The surface this binder covers is made of one face of a helix, some short stretches of strand and the loops beside them. It belongs to a general secretion pathway GspH domain-containing protein from Candidatus Falkowbacteria, and the binder is a 63-residue minibinder. Every structure here is computed, and every effect on binding is a judgement drawn from a prediction of the interface, with nothing measured.

Target sequence: MAVITIPALRHYEPSIKLKAESRQLVSDLRYAQQLTVTEQKTHYVEIDLIGKRYLVVKQENPSSPLKTVGLTEGINWQSVTGFDNNRVVFNSYGAVSQAGQIIIVNDQGNTYTINVKPSGYVQLQQ

Starting binder: DDDEIPEEELPIVKALFWEEYYEHPENFTEIPIPDLNMDNPEDRELFMRALRKFYRKLRRKLQ

Folding the sequences together gives this model.
Amino acid sequence: MAVITIPALRHYEPSIKLKAESRQLVSDLRYAQQLTVTEQKTHYVEIDLIGKRYLVVKQENPSSPLKTVGLTEGINWQSVTGFDNNRVVFNSYGAVSQAGQIIIVNDQGNTYTINVKPSGYVQLQQ
Amino acid sequence: DDDEIPEEELPIVKALFWEEYYEHPENFTEIPIPDLNMDNPEDRELFMRALRKFYRKLRRKLQ
């Protein structure tokens, strides 16, 4: 019988953090979608590769982001493809101007993929 | 029954649709919502068809 100690649990911490961060990003993408649909005003999520963060932004007030979320230490952007200026831009249908993909990775090499489909449907995939 | 969604209600009906879709996507299998391209008029009509069906159900529940 294996005994699990606090040091053994810390081995799994990077995977737990990656999953939580991935779920948070999915939630914030859906939040931006909902804001666009309810307010009938363009919102987007900007992926800041260099700053290791993302922002939820109302297009008409870009200097005052609604949310700024920094990635946890040990978590990085692996790739962001399909989106002009790394912005996931929603319209009044809840759809996106460009479909695309966001991959985040931890120091162990584990990844999560967030697919943004043409309709604006946000899918989390491991 | 009139399936038309009043213009002033359309934003809230769309918002409620997406909330329900994410919670229970299995209830919306008739139309491939994720793959619809809203730049395409035919895909917009498919989306509006799904939305009108949802609106009809919503009105029944609010009665």

In the starting model, the binder's first helix lays P11, K14, A15, W18, Y21 and Y22 across the target, with W18 reaching both of the target tyrosines Y93 and Y121. A binder loop follows, hydrogen bonding through its backbone to target S119. Binder M38 in that loop joins R44 and F47 of the second helix around target Y93.

Round 1 changes F to E at position 47, in the binder's second helix. By the model's reckoning, the variant binds far more weakly than the starting design. The phenylalanine rests against target Y93, whereas the glutamate variant cannot be placed reliably on the target. A charged carboxylate is probably a poor substitute for a nonpolar ring here.

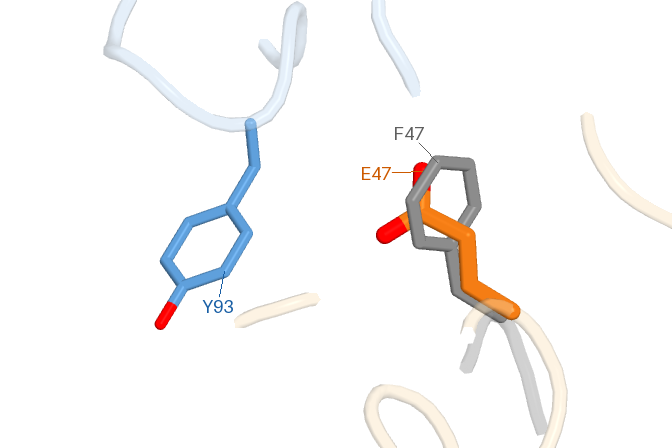
F to E at position 47 beside target Y93, with the old side chain gray, the new one orange and the target's residues blue. Throughout, dashed lines are the polar contacts of just the one model drawn; the discussion ignores those that don't recur across predictions.

Round 2 changes A to L at position 15, in the first helix. With leucine in place, predicted binding is worse. The alanine's backbone hydrogen bond to target Q34 gives way to packing against target Q34 and T38. The larger side chain may prevent the close approach that the bond needs.

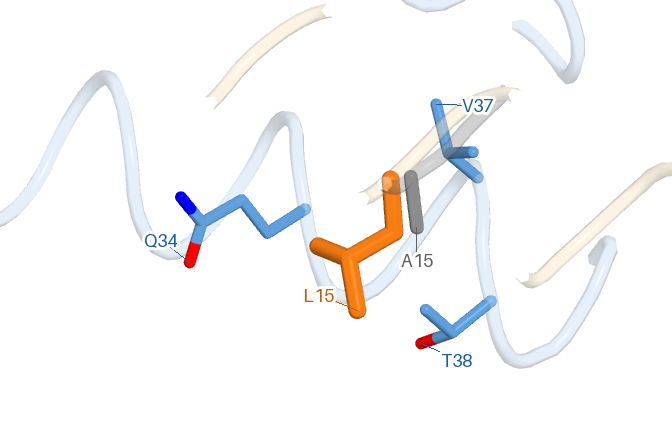
A to L at position 15, with target Q34, V37 and T38.

Round 3 makes two loop mutations, I to V at position 31 and P to D at position 34. The binder is expected to be far looser than the best design so far. Position 31 has no lasting target contact either way. The aspartate gains a salt bridge to target K117 but loses proline's backbone-to-backbone hydrogen bond with target S119. Elsewhere, binder W18 picks up target G94, and binder M38 leaves target Y93. Proline may hold the loop in shape, though the two mutations are not tested apart.

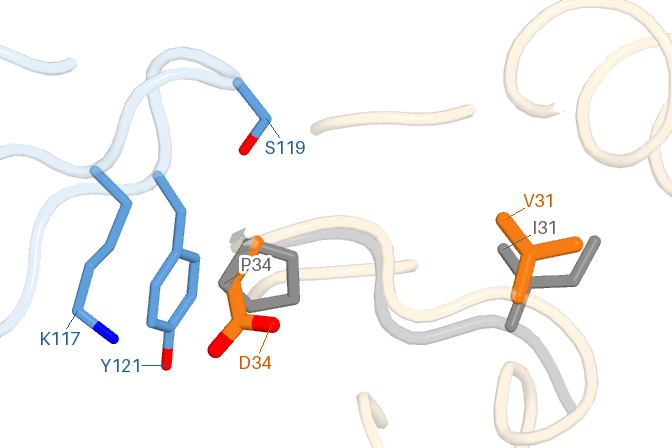
P to D at position 34 and I to V at position 31, with target K117, S119 and Y121.

Round 4 changes Y to H at position 21, in the first helix. The substitution sharply reduces predicted affinity. The binder's tyrosine lies against target Y121, and with histidine no trustworthy complex emerges. The smaller, more polar ring probably covers its partner less well.

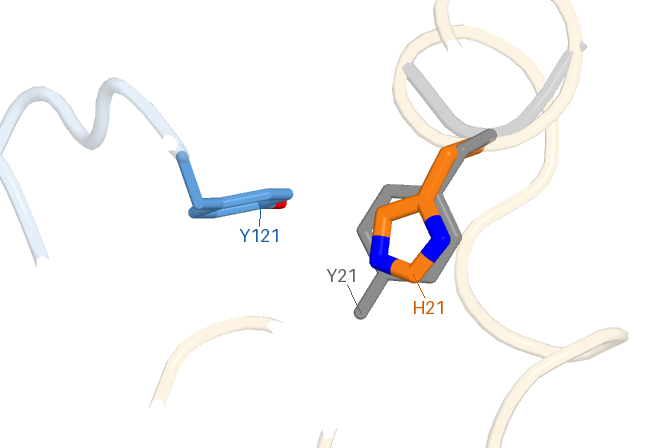
Y to H at position 21, with target Y121.

Round 5 changes T to S at position 29, in the loop. Computed against the best design so far, binding is about level. Neither residue keeps contact with the target, so losing a methyl group seems to matter little. The mutation is not kept in this round.

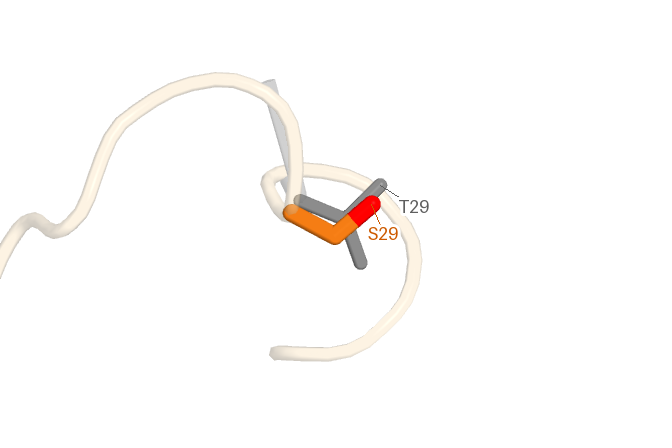
T to S at position 29, with no target residue near enough to draw.

Round 6 changes E to P at position 19, in the first helix. Carrying proline, the binder is predicted to be much weaker. The glutamate only grazes target Q34, yet the variant has no dependable bound arrangement. Proline lacks the backbone NH that a helix uses for hydrogen bonding, so it likely distorts the segment carrying binder W18, Y21 and Y22.

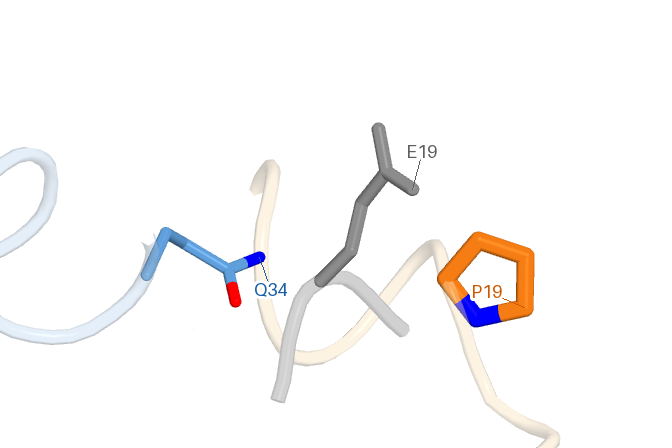
E to P at position 19, laid onto the earlier design's pose, with target Q34.

Round 7 changes M to W at position 48, in the second helix. The model rates this a weaker binder than the best design so far. Methionine just brushes target Y93, while tryptophan packs against it. That added contact does not explain the loss, though the bulky ring may crowd its neighbours.

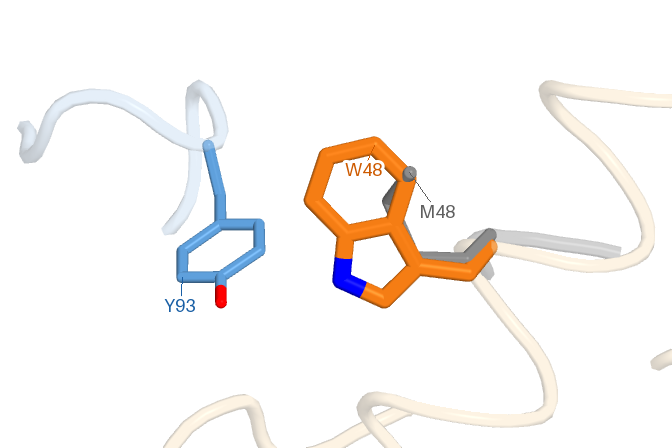
M to W at position 48, with target Y93.

Round 8 changes F to H at position 47. With histidine there, modelled binding is far worse. Phenylalanine's packing on target Y93 again gives way to an uncertain placement. Taken with the glutamate result, this suggests that the position needs a nonpolar surface and that a ring alone is not enough.

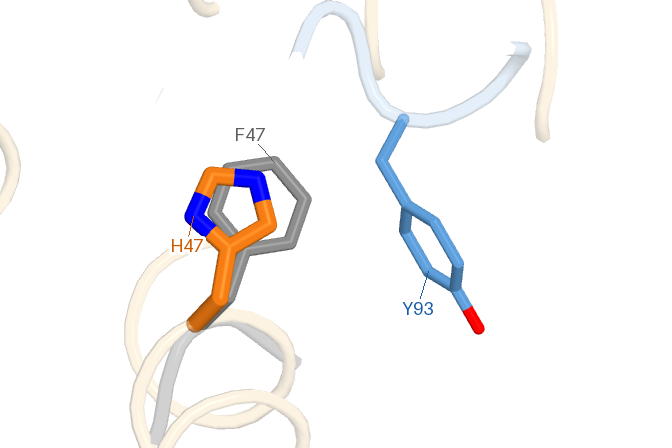
F to H at position 47, with target Y93.

Round 9 changes N to K at position 37, in the loop. The binder is expected to be tighter than the best design so far, which until now is the starting one. Asparagine hardly reaches target P118, whereas lysine settles against it. Lysine's long hydrocarbon stem plausibly suits the nonpolar proline ring. The mutation is carried forward.

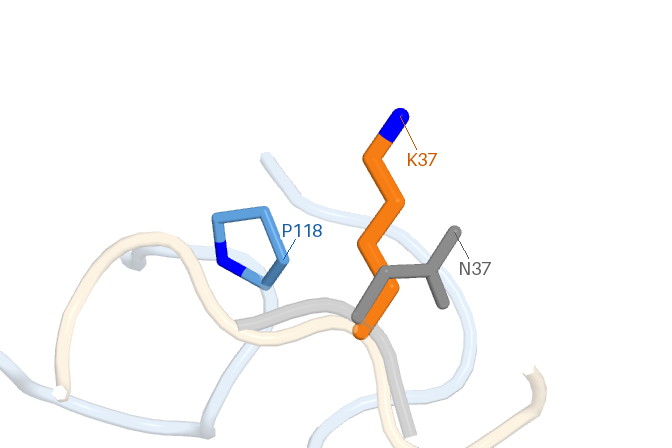
N to K at position 37, with target P118.

Round 10 changes L to A at position 36, next door in the loop. The substitution greatly lowers computed affinity. Both residues make the same backbone-to-backbone hydrogen bond with target S119, so the contacts offer no explanation. Leucine's side chain may brace the loop from within the binder.

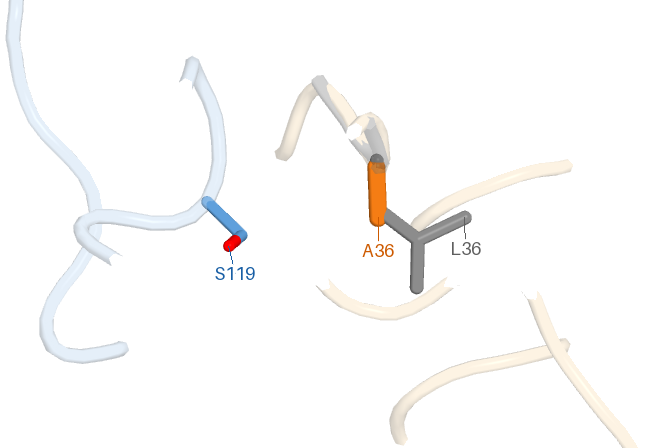
L to A at position 36, with target S119.

Round 11 combines Y to Q at position 22, in the first helix, with T to S at position 29. Against the best design so far, the computed effect on binding is favourable. Glutamine preserves tyrosine's hydrogen bonds to target Q33 and the backbone of target G120 and V122, along with packing on target R30 and Y121. It gives up packing on V122 but adds a hydrogen bond to R30. An amide can both donate and accept hydrogen bonds, which seems to suit this polar patch. Since the serine makes no steady contact and is neutral alone in round 5, glutamine is the likelier cause. Both mutations are carried forward.

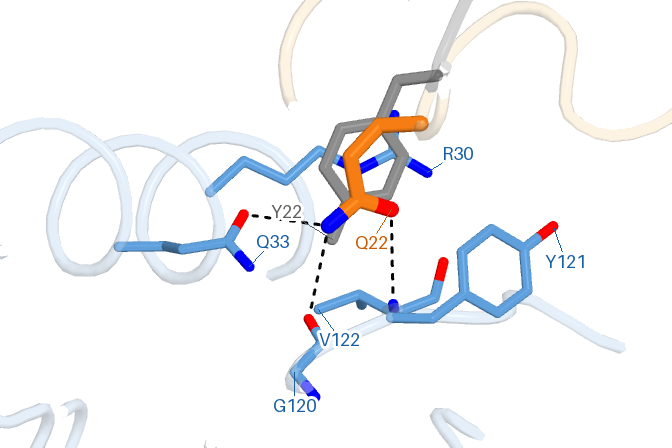
Y to Q at position 22, with target R30, Q33, G120, Y121 and V122.

Round 12 changes K to I at position 14, in the first helix. Carrying isoleucine, the binder is predicted to be stronger than the best design so far. Both residues lie against target V37 and Y93, but only lysine hydrogen bonds to the backbone of target S92. A better nonpolar fit, with no charge to accommodate, apparently outweighs that bond. The mutation is carried forward.

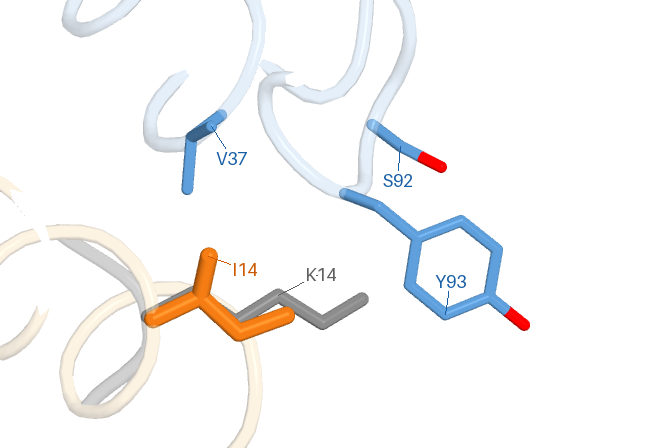
K to I at position 14, with target V37, S92 and Y93.

Round 13 changes Y to D at position 21. By the model's estimate, the variant binds far more weakly. Aspartate still touches target Y121, but binder W18 loses contact with target G120, and binder Q22 loses both its bond to that glycine and its packing on target Y121. The tyrosine therefore seems to help seat its neighbours, as a short charged side chain cannot.

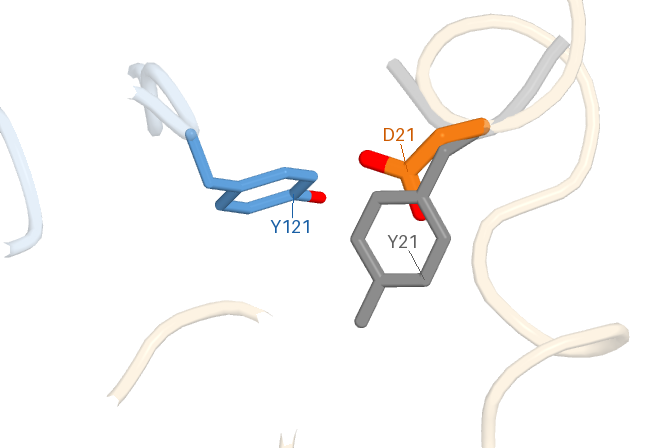
Y to D at position 21, with target Y121.

Round 14 pairs Y to F at position 21 with Q to E at position 22. With both in place, predicted binding is much worse. The original pair packs on target Y121, but the variant has no reliable placement. Phenylalanine lacks tyrosine's hydroxyl, and glutamate cannot donate hydrogen bonds to the target backbone as glutamine can. Either change, or both, could be responsible.

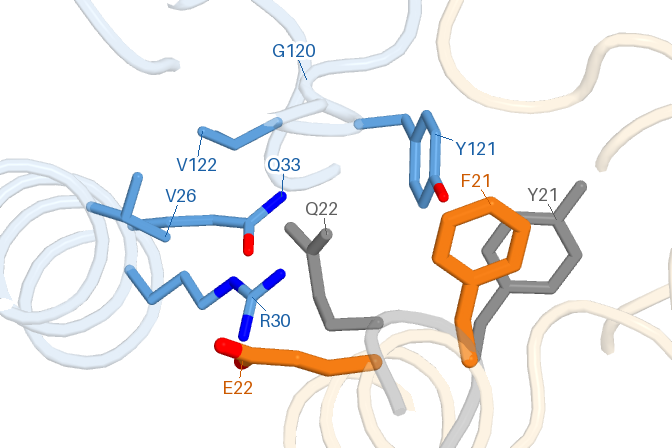
Y to F at position 21 and Q to E at position 22, laid onto the earlier design's pose, with target R30, Q33, G120, Y121 and V122.

Round 15 pairs A to L at position 15 with I to H at position 33, in the loop. The binder is expected to be far looser than the best design so far. The original residues bond through their backbones to target Q34 and S119 respectively, and the variant yields no credible complex. Leucine is already unfavourable in round 2, but histidine's share is unknown.

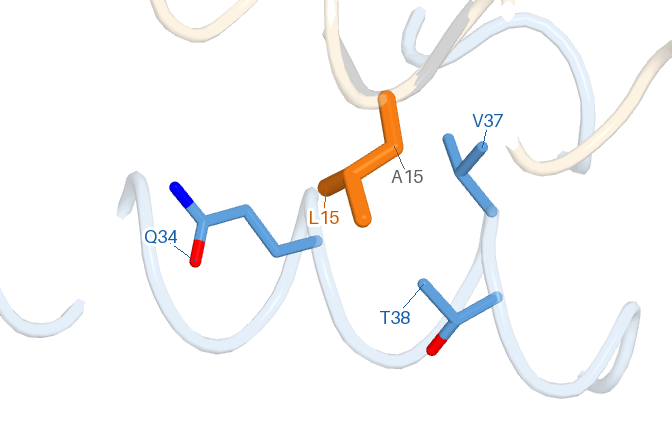
A to L at position 15, with target Q34, V37 and T38.

Round 16 pairs L to V at position 36 with M to L at position 48. Together they reduce predicted affinity. Valine keeps the backbone bond to target S119, and the new leucine skims target Y93, where methionine now has no steady contact. Farther off, binder W18 and Q22 lose their contacts with target G120, and Q22 also leaves target Y121. The first helix may shift, though neither mutation can be singled out.

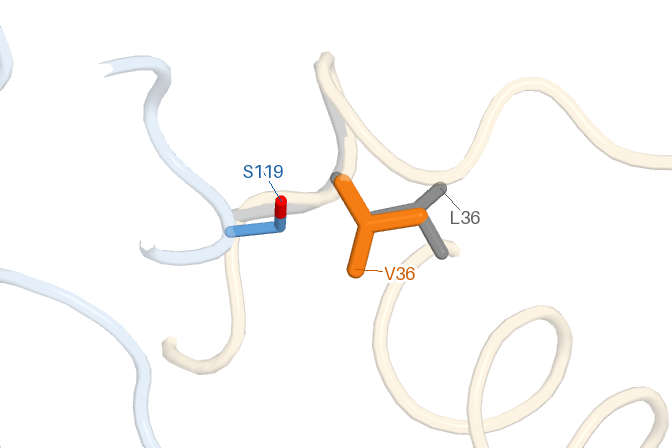
L to V at position 36, with target S119.

Round 17 pairs Q to D at position 22 with I to E at position 33. The computed effect on binding is strongly negative. Glutamine's hydrogen bond network and isoleucine's backbone bond to target S119 give way to a complex too uncertain to read. Aspartate is shorter than glutamine and lacks its donor group, but the new charge in the loop may also contribute.

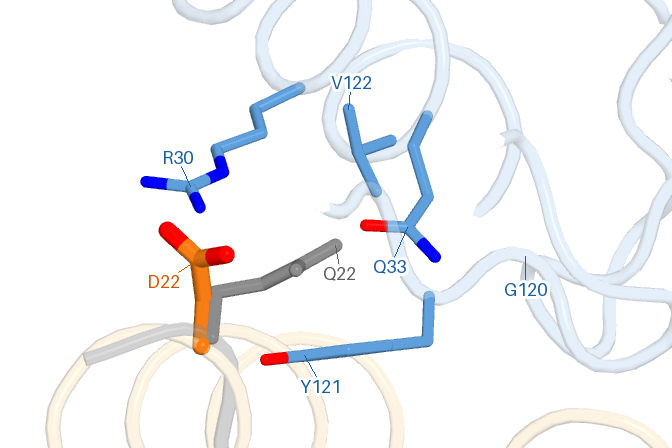
Q to D at position 22, laid onto the earlier design's pose, with target R30, Q33, G120, Y121 and V122.

The best design overall comes from round 12 and is predicted to bind far better than the start. It carries K to I at position 14, Y to Q at position 22, T to S at position 29 and N to K at position 37. Its confidently modelled interface also shows a salt bridge from binder E23 to target R30, and binder P25 resting on target Y121.

Final binder: DDDEIPEEELPIVIALFWEEYQEHPENFSEIPIPDLKMDNPEDRELFMRALRKFYRKLRRKLQ

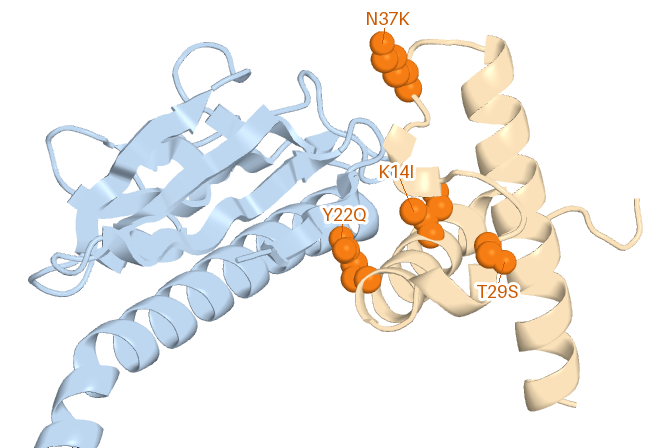
The whole final complex, with the target pale blue, the binder pale orange and the side chains that differ from the start as orange spheres.

Against this target, the predictions favor nonpolar cover for target V37 and Y93, with isoleucine at binder position 14 touching both and phenylalanine at 47 against the tyrosine. Binder W18, never mutated here, spans the middle of the site. Around target Y121, they favor tyrosine at binder position 21 and glutamine at 22, whose amide can bond to target R30, Q33 and the nearby backbone. Small alanine is preferred to leucine at binder position 15. In the binder loop, the favoured design keeps I33, P34 and L36, whose backbones hold target S119, and adds a long side chain at 37 to reach target P118.

The predictions argue against histidine or an acidic residue at binder positions 21 and 47, proline within the first helix, extra bulk at 15 or 48, and a trimmed side chain at 36. Acidic residues at binder positions 22, 33 and 34 also look unfavourable, although each appears only alongside another mutation.